Antibody recognition of a polar surface on a restriction endonuclease

Binding a polar surface poses a chemical problem: charged and amide side chains are already well served by water, and a binder has to replace the interactions it takes away. The target here is a restriction endonuclease from Pseudomonadota, possibly a single domain of it, and the site consists of helices and loops rich in such groups. The binder is an antibody Fv. All structures and outcomes are model predictions, so experiments could give different answers.

Target sequence: MPKKNTNARYRTEAFERQNGRCIYCDAQMWLGGALAQRAFGEAHGIRPRAARAFKATAEHLVPRQNGGRTDRDNIAAACRLCNMRRHRRKWQLTPEQFRAHVQRRLAAGRWR

Starting antibody: VH: EVQLVQSGAEVKKPGASVKVSCKASGYTFTSSNMYWVRQAPGQGLEWIGEINVSFGSTNFNEKFKSRATLTVDTSTSTAYLELSSLRSEDTAVYYCARNNLDTYWGQGTLVTVSS VL: DIQMTQSPSSLSASVGDRVTITCKASQNIIDRLAWFQQKPGKAPKGLIRSAKYLQSGVPSRFSGSGSGTDFTLTISSLQPEDFATYYCQQTYDIPYTFGQGTKVEIK

Computed backbone of the complex, before any changes:
């Protein structure tokens, strides 16, 4: 019987193998609840509300709308901002294309 | 079982390059980053950099960034470190390590740089 | 670069002793810290990830604690096979720096 939170399990595994960094923007992320959010904010000198964008999420490399499954090989960790922006696009980029897009935007100072 | 098997010891002259291989088995190669770390004789551990095996993207210690190249060959499950413009202070054991919930290390490759 | 300072640099202890090694980060690294064991002539072996999580196959006498800047590795009952050098490593920000090591000698 599959668990309802397999996304969370695979995200946590990805988070650890990525050293807590977003697969797209390379920003440090956090996992957990309000205490983890506050600790992240303190470590980075930002308010807890601003830390929300850096929460680690389960990133489907092949999106579900394109037939992607929830399995260990298809789940990476991405910060909330990158995850939301990738999946809002009408035509989704591959993970490689999206990373390149994010890195170009970061270099221009236009991602966050 | 996870195994990382590295290429054999090398002796190089200053100014040369070296390429160390790290062949992985026992896990999905593309699911983990690969670290490279070195240890000079009698000294501690120094992180060189990492490669995301799926994307081929890299992060480096700035100390090595201009001389180090990290690559992977997914068809052979092998990661490579190439270090150019070698100096005597580059004499060290070079390790690959898989970065995941459990960290596994290769056996190490001694690179000796001497005239 | 984030500096990692281990204490002590070396220690001698008897079999059965409780051994404590500390690692201090030059800035807040939350819980992004790993512990490794290295025996002479061998590759390092992972012991603990994320400050407190024991890696597979590591004896339960090893434990880790701490967060922020101050971290501790504890061996609850030292065994003869625990003679080794121990390293902490932060994985918070590149370069992922190691502590200078703590050599544990059995009396």
């Amino acid at each position: 019987m599959p668990k309802k939170n397999t996304n969370a399990r695979y995200r946590t595994e990805a988070f650890e193998r990525q050293n807590g960094r977003c697969i797209y923007c390379d920003a440090q992320m956090w996992l957990g609840g309000a205490l983890a959010q506050r600790a992240f904010g303190e470590a980075h000198g930002i308010r807890p509300r601003a830390a929300r964008a850096f929460k680690a999420t389960a990133e489907h490399l092949v999106p579900r709308q394109n037939g992607g499954r929830t399995d260990r090989d298809n789940i990476a960790a991405a910060c909330r901002l990158c995850n939301m922006r990738r999946h809002r696009r009408k035509w989704q980029l591959t993970p490689e294309q999206f990373r390149a897009h994010v890195q170009r935007r970061l270099a221009a100072g236009r991602w966050r | 079982e996870v195994q990382l098997v590295q290429s054999g010891a090398e002796v190089k002259k200053p100014g040369a390059s070296v390429k160390v291989s790290c062949k992985a088995s026992g896990y999905t190669f593309t699911s983990s980053n690969m670290y490279w770390v070195r240890q000079a004789p009698g000294q501690g551990l120094e992180w060189i950099g990492e490669i995301n095996v799926s994307f081929g993207s890299t992060n480096f210690n700035e100390k090595f960034k201009s001389r180090a190249t990290l690559t992977v060959d997914t068809s052979t499950s092998t990661a490579y470190l190439e270090l150019s413009s070698l100096r005597s202070e580059d004499t060290a054991v070079y390790y690959c390590a898989r970065n995941n919930l459990d960290t596994y290390w290769g056996q190490g490759t001694l690179v000796t740089v001497s005239s | 670069d984030i500096q990692m300072t281990q204490s002590p640099s070396s220690l001698s202890a008897s079999v059965g002793d409780r051994v404590t090694i500390t690692c201090k980060a030059s800035q807040n690294i939350i819980d992004r810290l790993a512990w490794f064991q290295q025996k002479p002539g061998k590759a390092p072996k992972g012991l603990i990830r994320s400050a407190k999580y024991l890696q597979s196959g590591v004896p339960s006498r090893f434990s880790g604690s701490g967060s922020g800047t101050d971290f501790t590795l504890t061996i609850s009952s030292l065994q003869p096979e625990d003679f080794a050098t121990y390293y902490c490593q932060q994985t918070y920000d590149i370069p992922y720096t190691f502590g200078q090591g703590t050599k544990v000698e059995i009396k």

Numbering runs sequentially along each chain rather than following an antibody scheme. At the start, heavy-chain Ser31, Tyr35 and Asn99 hydrogen-bond to target Arg17 or Asn19, while heavy-chain Phe55 lies against a patch around target Glu96 and Arg99. Light-chain Arg32, Arg49 and Ser50 converge on target Glu16, and the light chain also reaches target Arg21, Gln28 and the helix bearing Phe40 and His44. This design is the current lead until a variant improves on it.

Trial 1 introduces heavy-chain p.Phe55Ser/p.Asn99Thr, and predicted binding is much weaker. The CDR-H2 phenylalanine had covered target Ile23, Pro95, Glu96 and Arg99, and the CDR-H3 asparagine had hydrogen-bonded to target Asn19 and the Arg17 backbone. No reliable complex emerges, so lost nonpolar surface and lost hydrogen bonds are both only possible explanations.

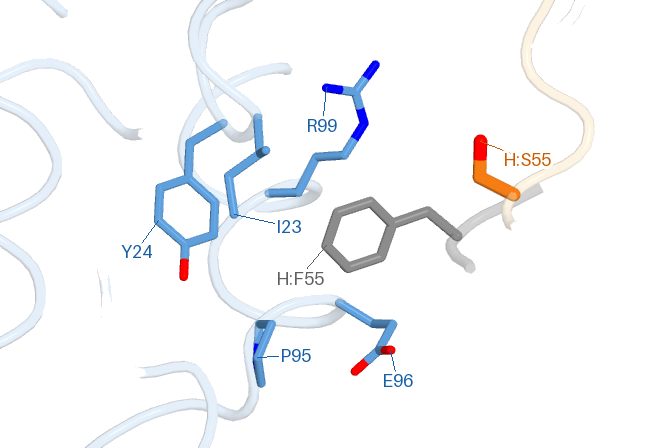
Heavy-chain p.Phe55Ser near target Ile23, Pro95, Glu96 and Arg99, with the old side chain gray, the new one orange and target residues blue. Dashes in these pictures mark polar contacts in a single prediction; the description keeps to bonds found in a majority of the models.

In trial 2, heavy-chain p.Phe55Gly/p.Asn99Tyr is computed to be strongly unfavorable, again without a trustworthy binding mode. Glycine removes the side chain at 55 altogether, while tyrosine adds bulk at 99. The shared loss of the phenylalanine ring makes it a suspect, though neither trial isolates it.

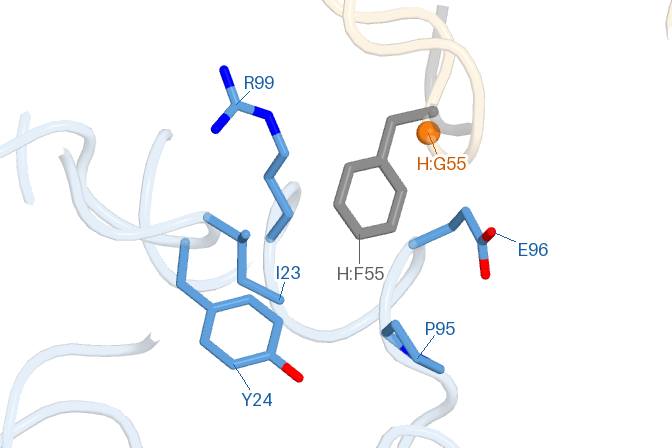
Heavy-chain p.Phe55Gly beside target Ile23, Pro95, Glu96 and Arg99.

Trial 3 combines heavy-chain p.Asn33Ile/p.Asn100Pro with light-chain p.Arg32Lys/p.Ser50His, giving far weaker predicted binding. The asparagines only grazed the target, but the CDR-L1 arginine formed a salt bridge with target Glu16 and the CDR-L2 serine hydrogen-bonded to it. Lysine keeps the charge with different geometry, and proline restricts the backbone. The model cannot place this variant with confidence, leaving the cause open.

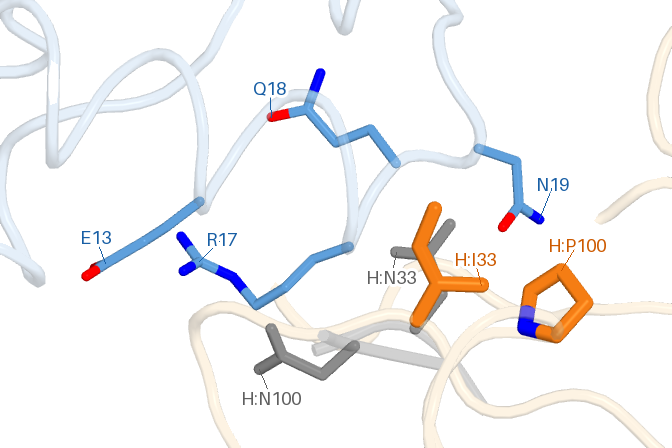
Heavy-chain p.Asn33Ile/p.Asn100Pro near target Glu13, Arg17, Gln18 and Asn19.

With heavy-chain p.Asn99Lys and light-chain p.Ile30Leu/p.Thr91Ile/p.Tyr96Leu in trial 4, predicted binding is stronger. Heavy-chain Lys99 gives up the asparagine's hydrogen bonds and lies along target Glu16 and Arg17, while heavy-chain Glu50 gains a hydrogen bond to target Asn19. Light-chain Leu30 adds target Ala39 to its contacts with Phe40 and Ala43. In CDR-L3, Ile91 stays against target Asn19 and Leu96 largely withdraws. Light-chain Arg32 trades its salt bridge for a hydrogen bond to the target Met29 backbone. Better nonpolar fit may outweigh the losses, but the credit is shared. All four mutations enter the current lead.

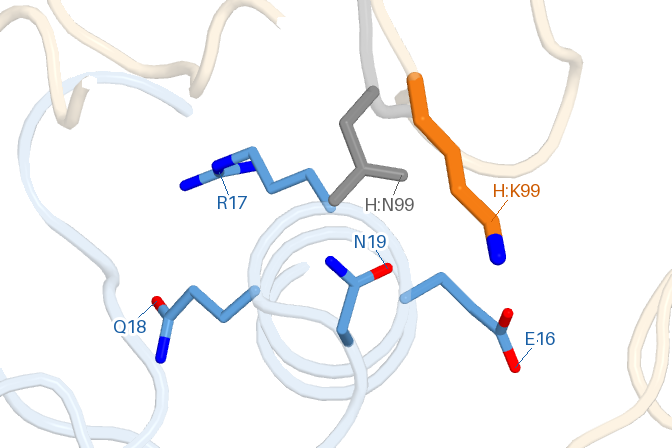
Heavy-chain p.Asn99Lys among target Glu16, Arg17, Gln18 and Asn19.

For trial 5, light-chain p.Arg32Tyr/p.Arg49His makes predicted binding much weaker. Light-chain Arg32 had contacted target Phe15 and the Met29 backbone, and framework Arg49 had paired with target Glu16. The variant has no dependable modelled arrangement, but removing both positive charges beside a carboxylate is a plausible cause.

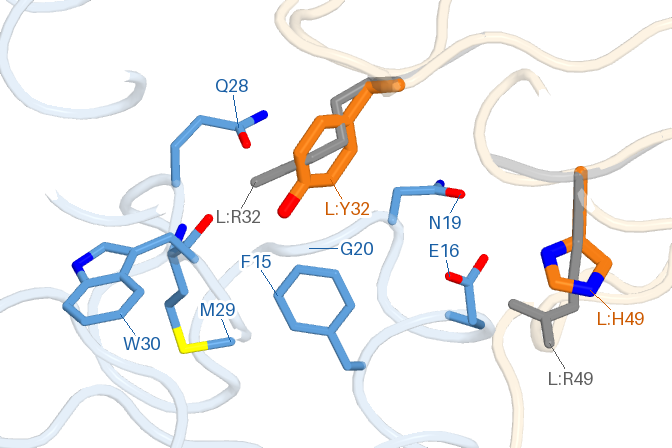
Light-chain p.Arg32Tyr/p.Arg49His, laid onto the earlier design's pose, near target Phe15, Glu16 and Met29.

Trial 6 pairs heavy-chain p.Asn100Gly with light-chain p.Ile94Tyr and is computed to be favorable. The CDR-L3 tyrosine rests against target Arg21, which isoleucine scarcely reached, and aromatic rings are good partners for arginine. The glycine makes little contact itself but may let the heavy chain settle: in CDR-H1, Ser32 now meets target Arg17 and Asn33 forms a main-chain hydrogen bond with it. Heavy-chain Ser57 gains a hydrogen bond to target Arg99, while heavy-chain Tyr35 and Phe55 release target Asn19 and Ile23, respectively. Both mutations carry forward.

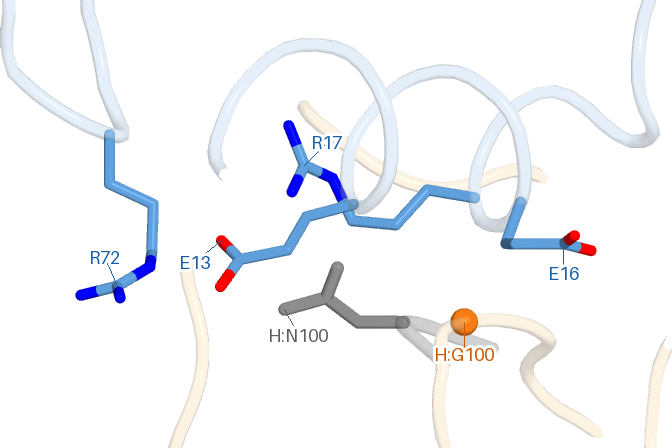
Heavy-chain p.Asn100Gly near target Glu13, Glu16 and Arg17.

Trial 7 makes heavy-chain p.Tyr35Phe/p.Val53Pro, and predicted binding is stronger. Neither position holds a steady target contact before or after, so any effect is presumably indirect, perhaps through the shape of CDR-H1 and CDR-H2. Heavy-chain Asn33 gains contact with target Gln18 and light-chain Tyr94 hydrogen-bonds to target Asn19, although heavy-chain Ser57 loses its bond to target Arg99. This variant becomes the current lead.

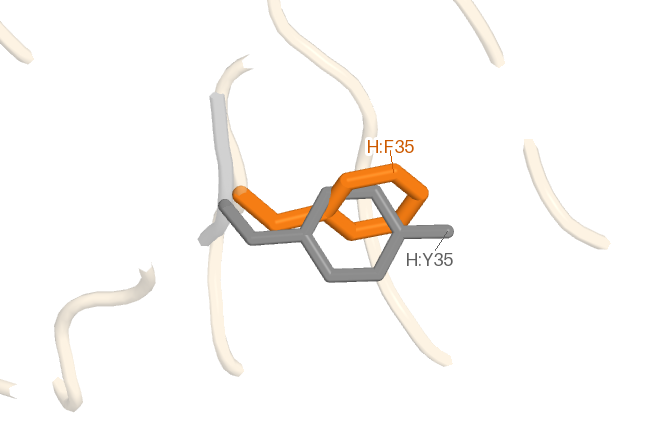
Heavy-chain p.Tyr35Phe, with no target residue close enough to be drawn.

Light-chain p.Leu30Asp/p.Tyr92Asn, in trial 8, is computed to be highly unfavorable. Aspartate all but abandons target Ala39, Phe40 and Ala43, a nonpolar patch with little to offer a charge. The asparagine hydrogen-bonds through its backbone to target Arg21 and Gln28, but lacks the tyrosine's ring contacts with Gln28 and His44 and its hydrogen bond to His44. The salt bridge from light-chain Arg32 to target Glu16, present again in the current lead, also goes.

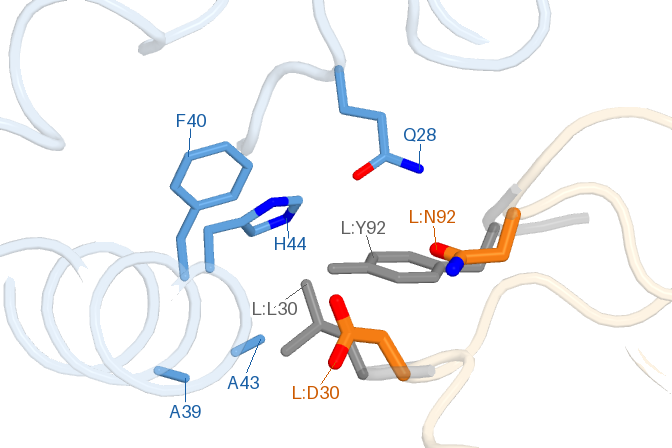
Light-chain p.Leu30Asp/p.Tyr92Asn beside target Gln28, Ala39, Phe40, Ala43 and His44.

In trial 9, heavy-chain p.Phe55Tyr/p.Gly100Leu leaves predicted binding far weaker. Tyrosine keeps the contacts with target Glu96 and Arg99, and leucine, like glycine, only brushes the target. Nearby, however, heavy-chain Ser31 loses some contact with target Arg17, and heavy-chain Asn33 releases both Arg17 and Gln18. Bulk at 100 may unseat CDR-H1, though the added hydroxyl at 55 could also contribute.

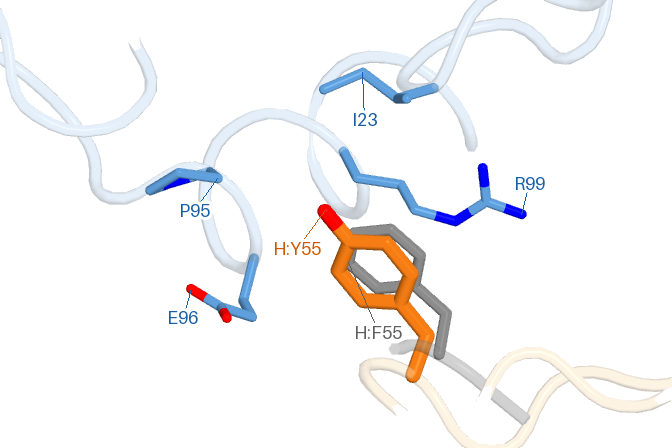
Heavy-chain p.Phe55Tyr against target Ile23, Pro95, Glu96 and Arg99.

Trial 10 brings together heavy-chain p.Ser32Tyr/p.Asn33Asp/p.Leu101Phe and light-chain p.Leu30Phe, and the set is computed to be very unfavorable. The original heavy-chain residues met target Arg17, Gln18, Glu13 and Glu16, and the light-chain leucine covered the Phe40 patch. Three new rings and a charge could crowd or mismatch these surfaces, but the complex is too uncertain to say which matters.

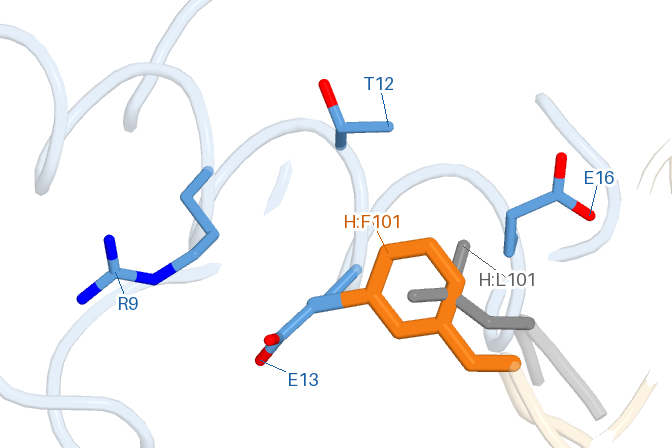
Heavy-chain p.Leu101Phe near target Arg9, Thr12, Glu13 and Glu16.

When trial 11 joins heavy-chain p.Ser31Tyr to light-chain p.Arg32Tyr, predicted binding is much weaker. The heavy-chain tyrosine keeps the serine's interactions with target Arg17 and also reaches Asp73. The light-chain tyrosine hydrogen-bonds to the target Met29 backbone, but gives up the arginine's contact with Phe15 and its salt bridge to Glu16. That loss seems the likelier cost.

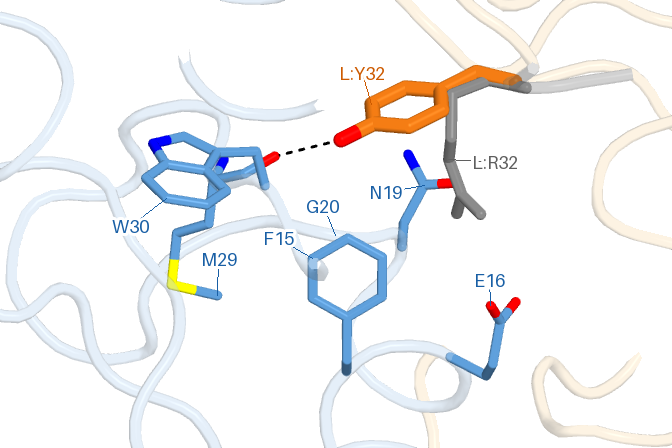
Light-chain p.Arg32Tyr near target Phe15, Glu16 and Met29.

Trial 12, light-chain p.Arg32Phe/p.Asp93Pro, is computed to be strongly unfavorable. Phenylalanine still meets target Phe15 but cannot pair with Glu16, and proline in CDR-L3 forfeits the aspartate's salt bridge to target Arg21. Preserving the nonpolar contact apparently does not make up for removing these charges.

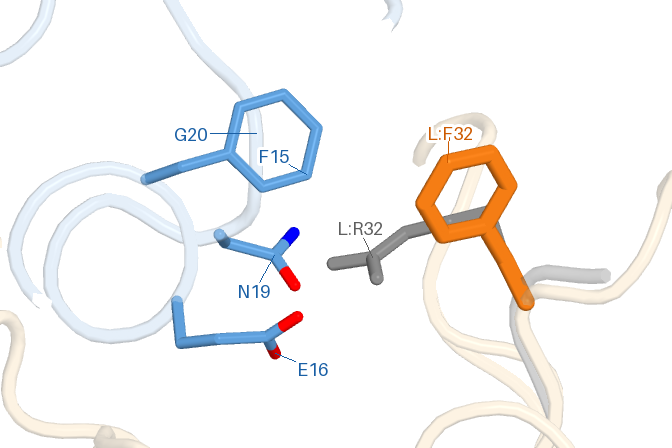
Light-chain p.Arg32Phe beside target Phe15 and Glu16.

With light-chain p.Arg32Ala/p.Asp93Asn in trial 13, predicted binding is again far weaker. Alanine is too short to hold target Phe15 or Glu16, and asparagine reduces the salt bridge with target Arg21 to a hydrogen bond. Heavy-chain Asn33 also leaves target Gln18, and light-chain Tyr94 loses its bond to target Asn19.

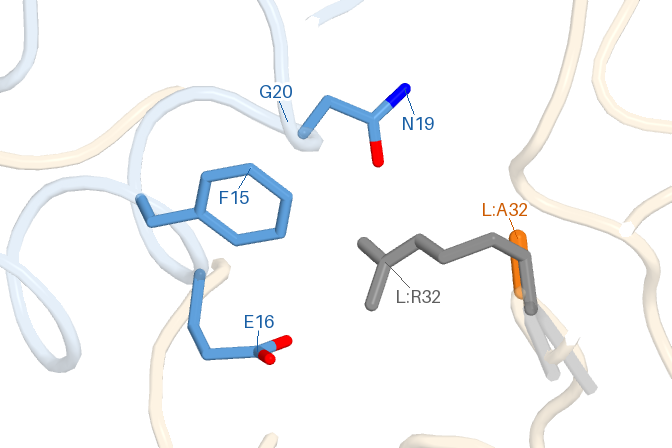
Light-chain p.Arg32Ala near target Phe15, Glu16 and Asn19.

Trial 14 uses light-chain p.Arg32Leu/p.Ile91Leu, which is computed to be highly unfavorable. Leucine at 32 retains target Phe15 and loses Glu16, while position 91 is marginal to the interface with either isomer. Since light-chain Asp93 is unchanged, this points more directly to the arginine, though the mutation at 91 could affect the antibody's internal packing.

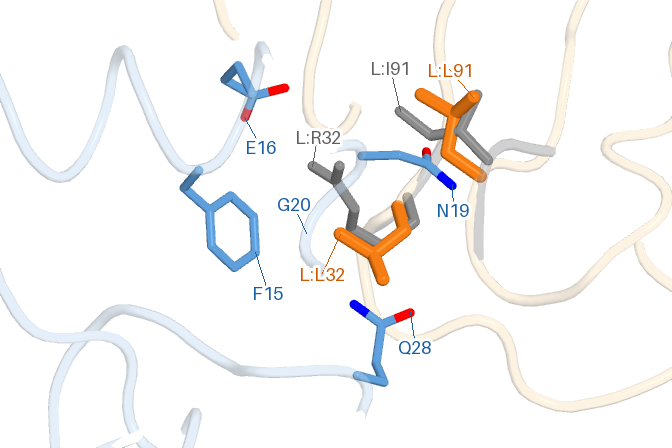
Light-chain p.Arg32Leu/p.Ile91Leu near target Phe15, Glu16, Asn19 and Gln28.

Heavy-chain p.Lys99Tyr/p.Leu101Phe in trial 15 gives weaker predicted binding. Tyrosine still lies against target Arg17 and Asn19, but lacks the hydrogen bond that lysine makes to Asn19 in the current lead. Phenylalanine keeps target Glu16 and exchanges Glu13 for Thr12. Heavy-chain Asn33 loses target Gln18 and light-chain Tyr94 its bond to Asn19, suggesting that two rings in this short CDR-H3 disturb the surrounding fit.

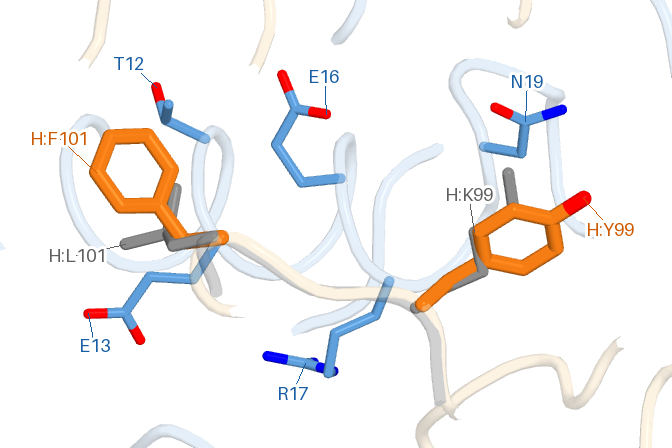
Heavy-chain p.Lys99Tyr/p.Leu101Phe among target Thr12, Glu13, Glu16, Arg17 and Asn19.

In trial 16, heavy-chain p.Asn33Tyr/p.Lys99Glu leaves predicted binding essentially unchanged, and the current lead stays. Tyrosine preserves the main-chain bond to target Arg17 and the contact with Gln18. Glutamate remains against target Arg17 and Asn19 without the lysine's hydrogen bond. Light-chain Arg32 takes over from light-chain Tyr94 in bonding to target Asn19, and heavy-chain Gly100 gains a main-chain bond to target Glu16. Positive charge at 99 therefore seems dispensable, at least in this pairing.

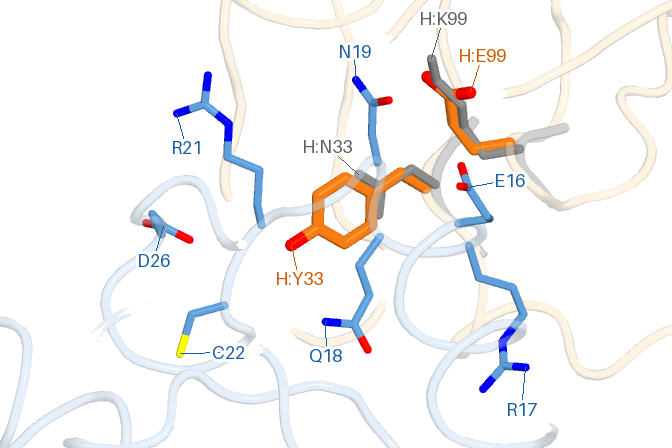
Heavy-chain p.Asn33Tyr/p.Lys99Glu near target Glu16, Arg17, Gln18 and Asn19.

Trial 17 introduces light-chain p.Asn28Ile/p.Ser50Lys and is computed to be unfavorable. Position 28 only skims target Ala43 either way. Lysine at 50 touches target Glu16 without forming a salt bridge, the serine's hydrogen bond is gone, and light-chain Arg32 loses its own bridge. Another long cation may simply crowd a carboxylate already attended by arginines.

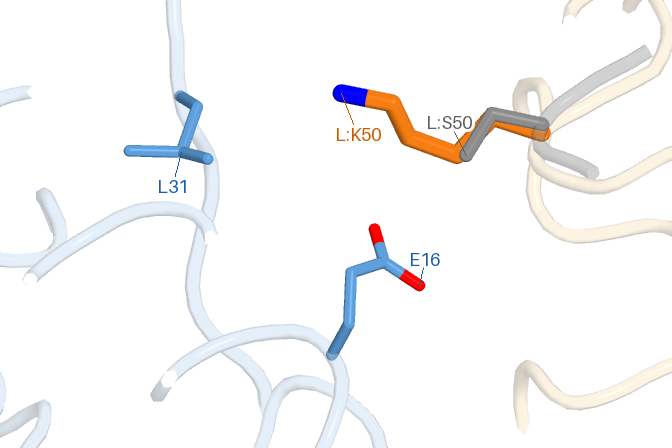
Light-chain p.Ser50Lys beside target Glu16 and Leu31.

For trial 18, heavy-chain p.Ser31Leu/p.Asn33Thr/p.Glu50Thr with light-chain p.Leu30Pro makes predicted binding weaker. Heavy-chain Leu31 and Thr33 keep the backbone bonds to target Arg17, and the leucine reaches Asp73, but Thr33 misses Gln18. Heavy-chain Thr50 gives up a faint contact with target Asn19, whose interactions with heavy-chain Lys99 and light-chain Tyr94 also diminish. Light-chain Pro30 retains target Ala39 and Ala43 but loses Phe40. Several small losses may add up here.

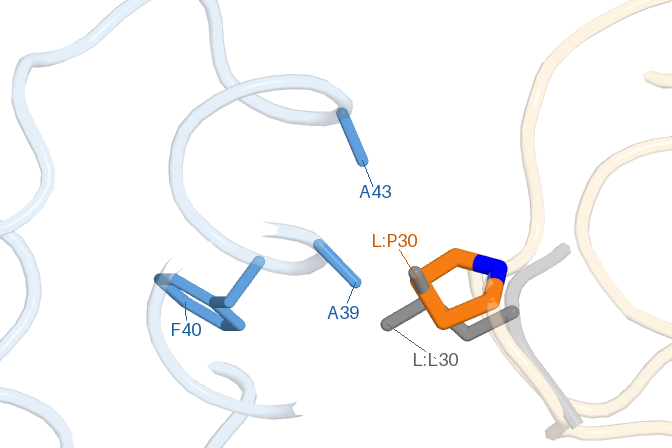
Light-chain p.Leu30Pro against target Ala39, Phe40 and Ala43.

The best design overall comes from trial 7 and carries heavy-chain p.Tyr35Phe/p.Val53Pro/p.Asn99Lys/p.Asn100Gly and light-chain p.Ile30Leu/p.Thr91Ile/p.Ile94Tyr/p.Tyr96Leu. Its predicted binding is much stronger than that of the starting antibody, and its interface is modelled with confidence.

Final antibody: VH: EVQLVQSGAEVKKPGASVKVSCKASGYTFTSSNMFWVRQAPGQGLEWIGEINPSFGSTNFNEKFKSRATLTVDTSTSTAYLELSSLRSEDTAVYYCARKGLDTYWGQGTLVTVSS VL: DIQMTQSPSSLSASVGDRVTITCKASQNILDRLAWFQQKPGKAPKGLIRSAKYLQSGVPSRFSGSGSGTDFTLTISSLQPEDFATYYCQQIYDYPLTFGQGTKVEIK

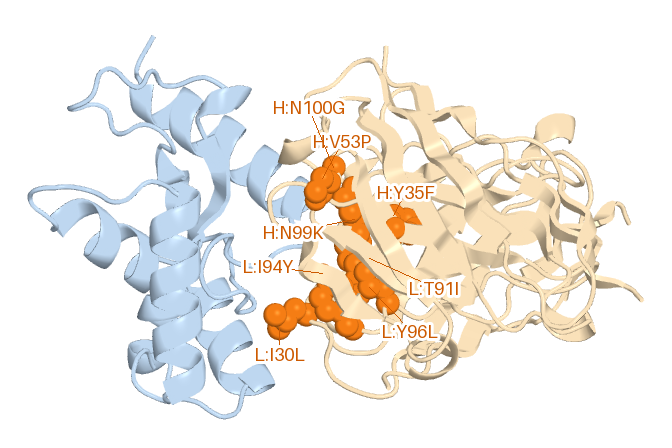
The whole final complex, with the target pale blue, the binder pale orange and side chains that differ from the start as orange spheres.

The predictions favor a binder that surrounds target Glu16 with light-chain Arg32, Arg49 and a small hydrogen-bonding Ser50. Every variant replacing that Arg32 has much weaker predicted binding, although each carries other mutations too. Target Arg21 is best served by an acid at light-chain 93 and a tyrosine at 94, and target Gln28 and His44 by light-chain Tyr92. The Phe40 patch suits a leucine at light-chain 30.

On the heavy chain, the predictions favor Phe55 against target Glu96 and Arg99, CDR-H1 backbone bonds to target Arg17, and a CDR-H3 with a long, flexible residue at 99, glycine at 100 and leucine at 101. Phe35 and Pro53 appear to help indirectly as a pair. The changes to avoid, judged from combined mutations, are stripping the ring from heavy-chain 55, adding bulk at heavy-chain 100 or 101, putting charge against target Phe40, and removing or crowding the partners of target Glu16.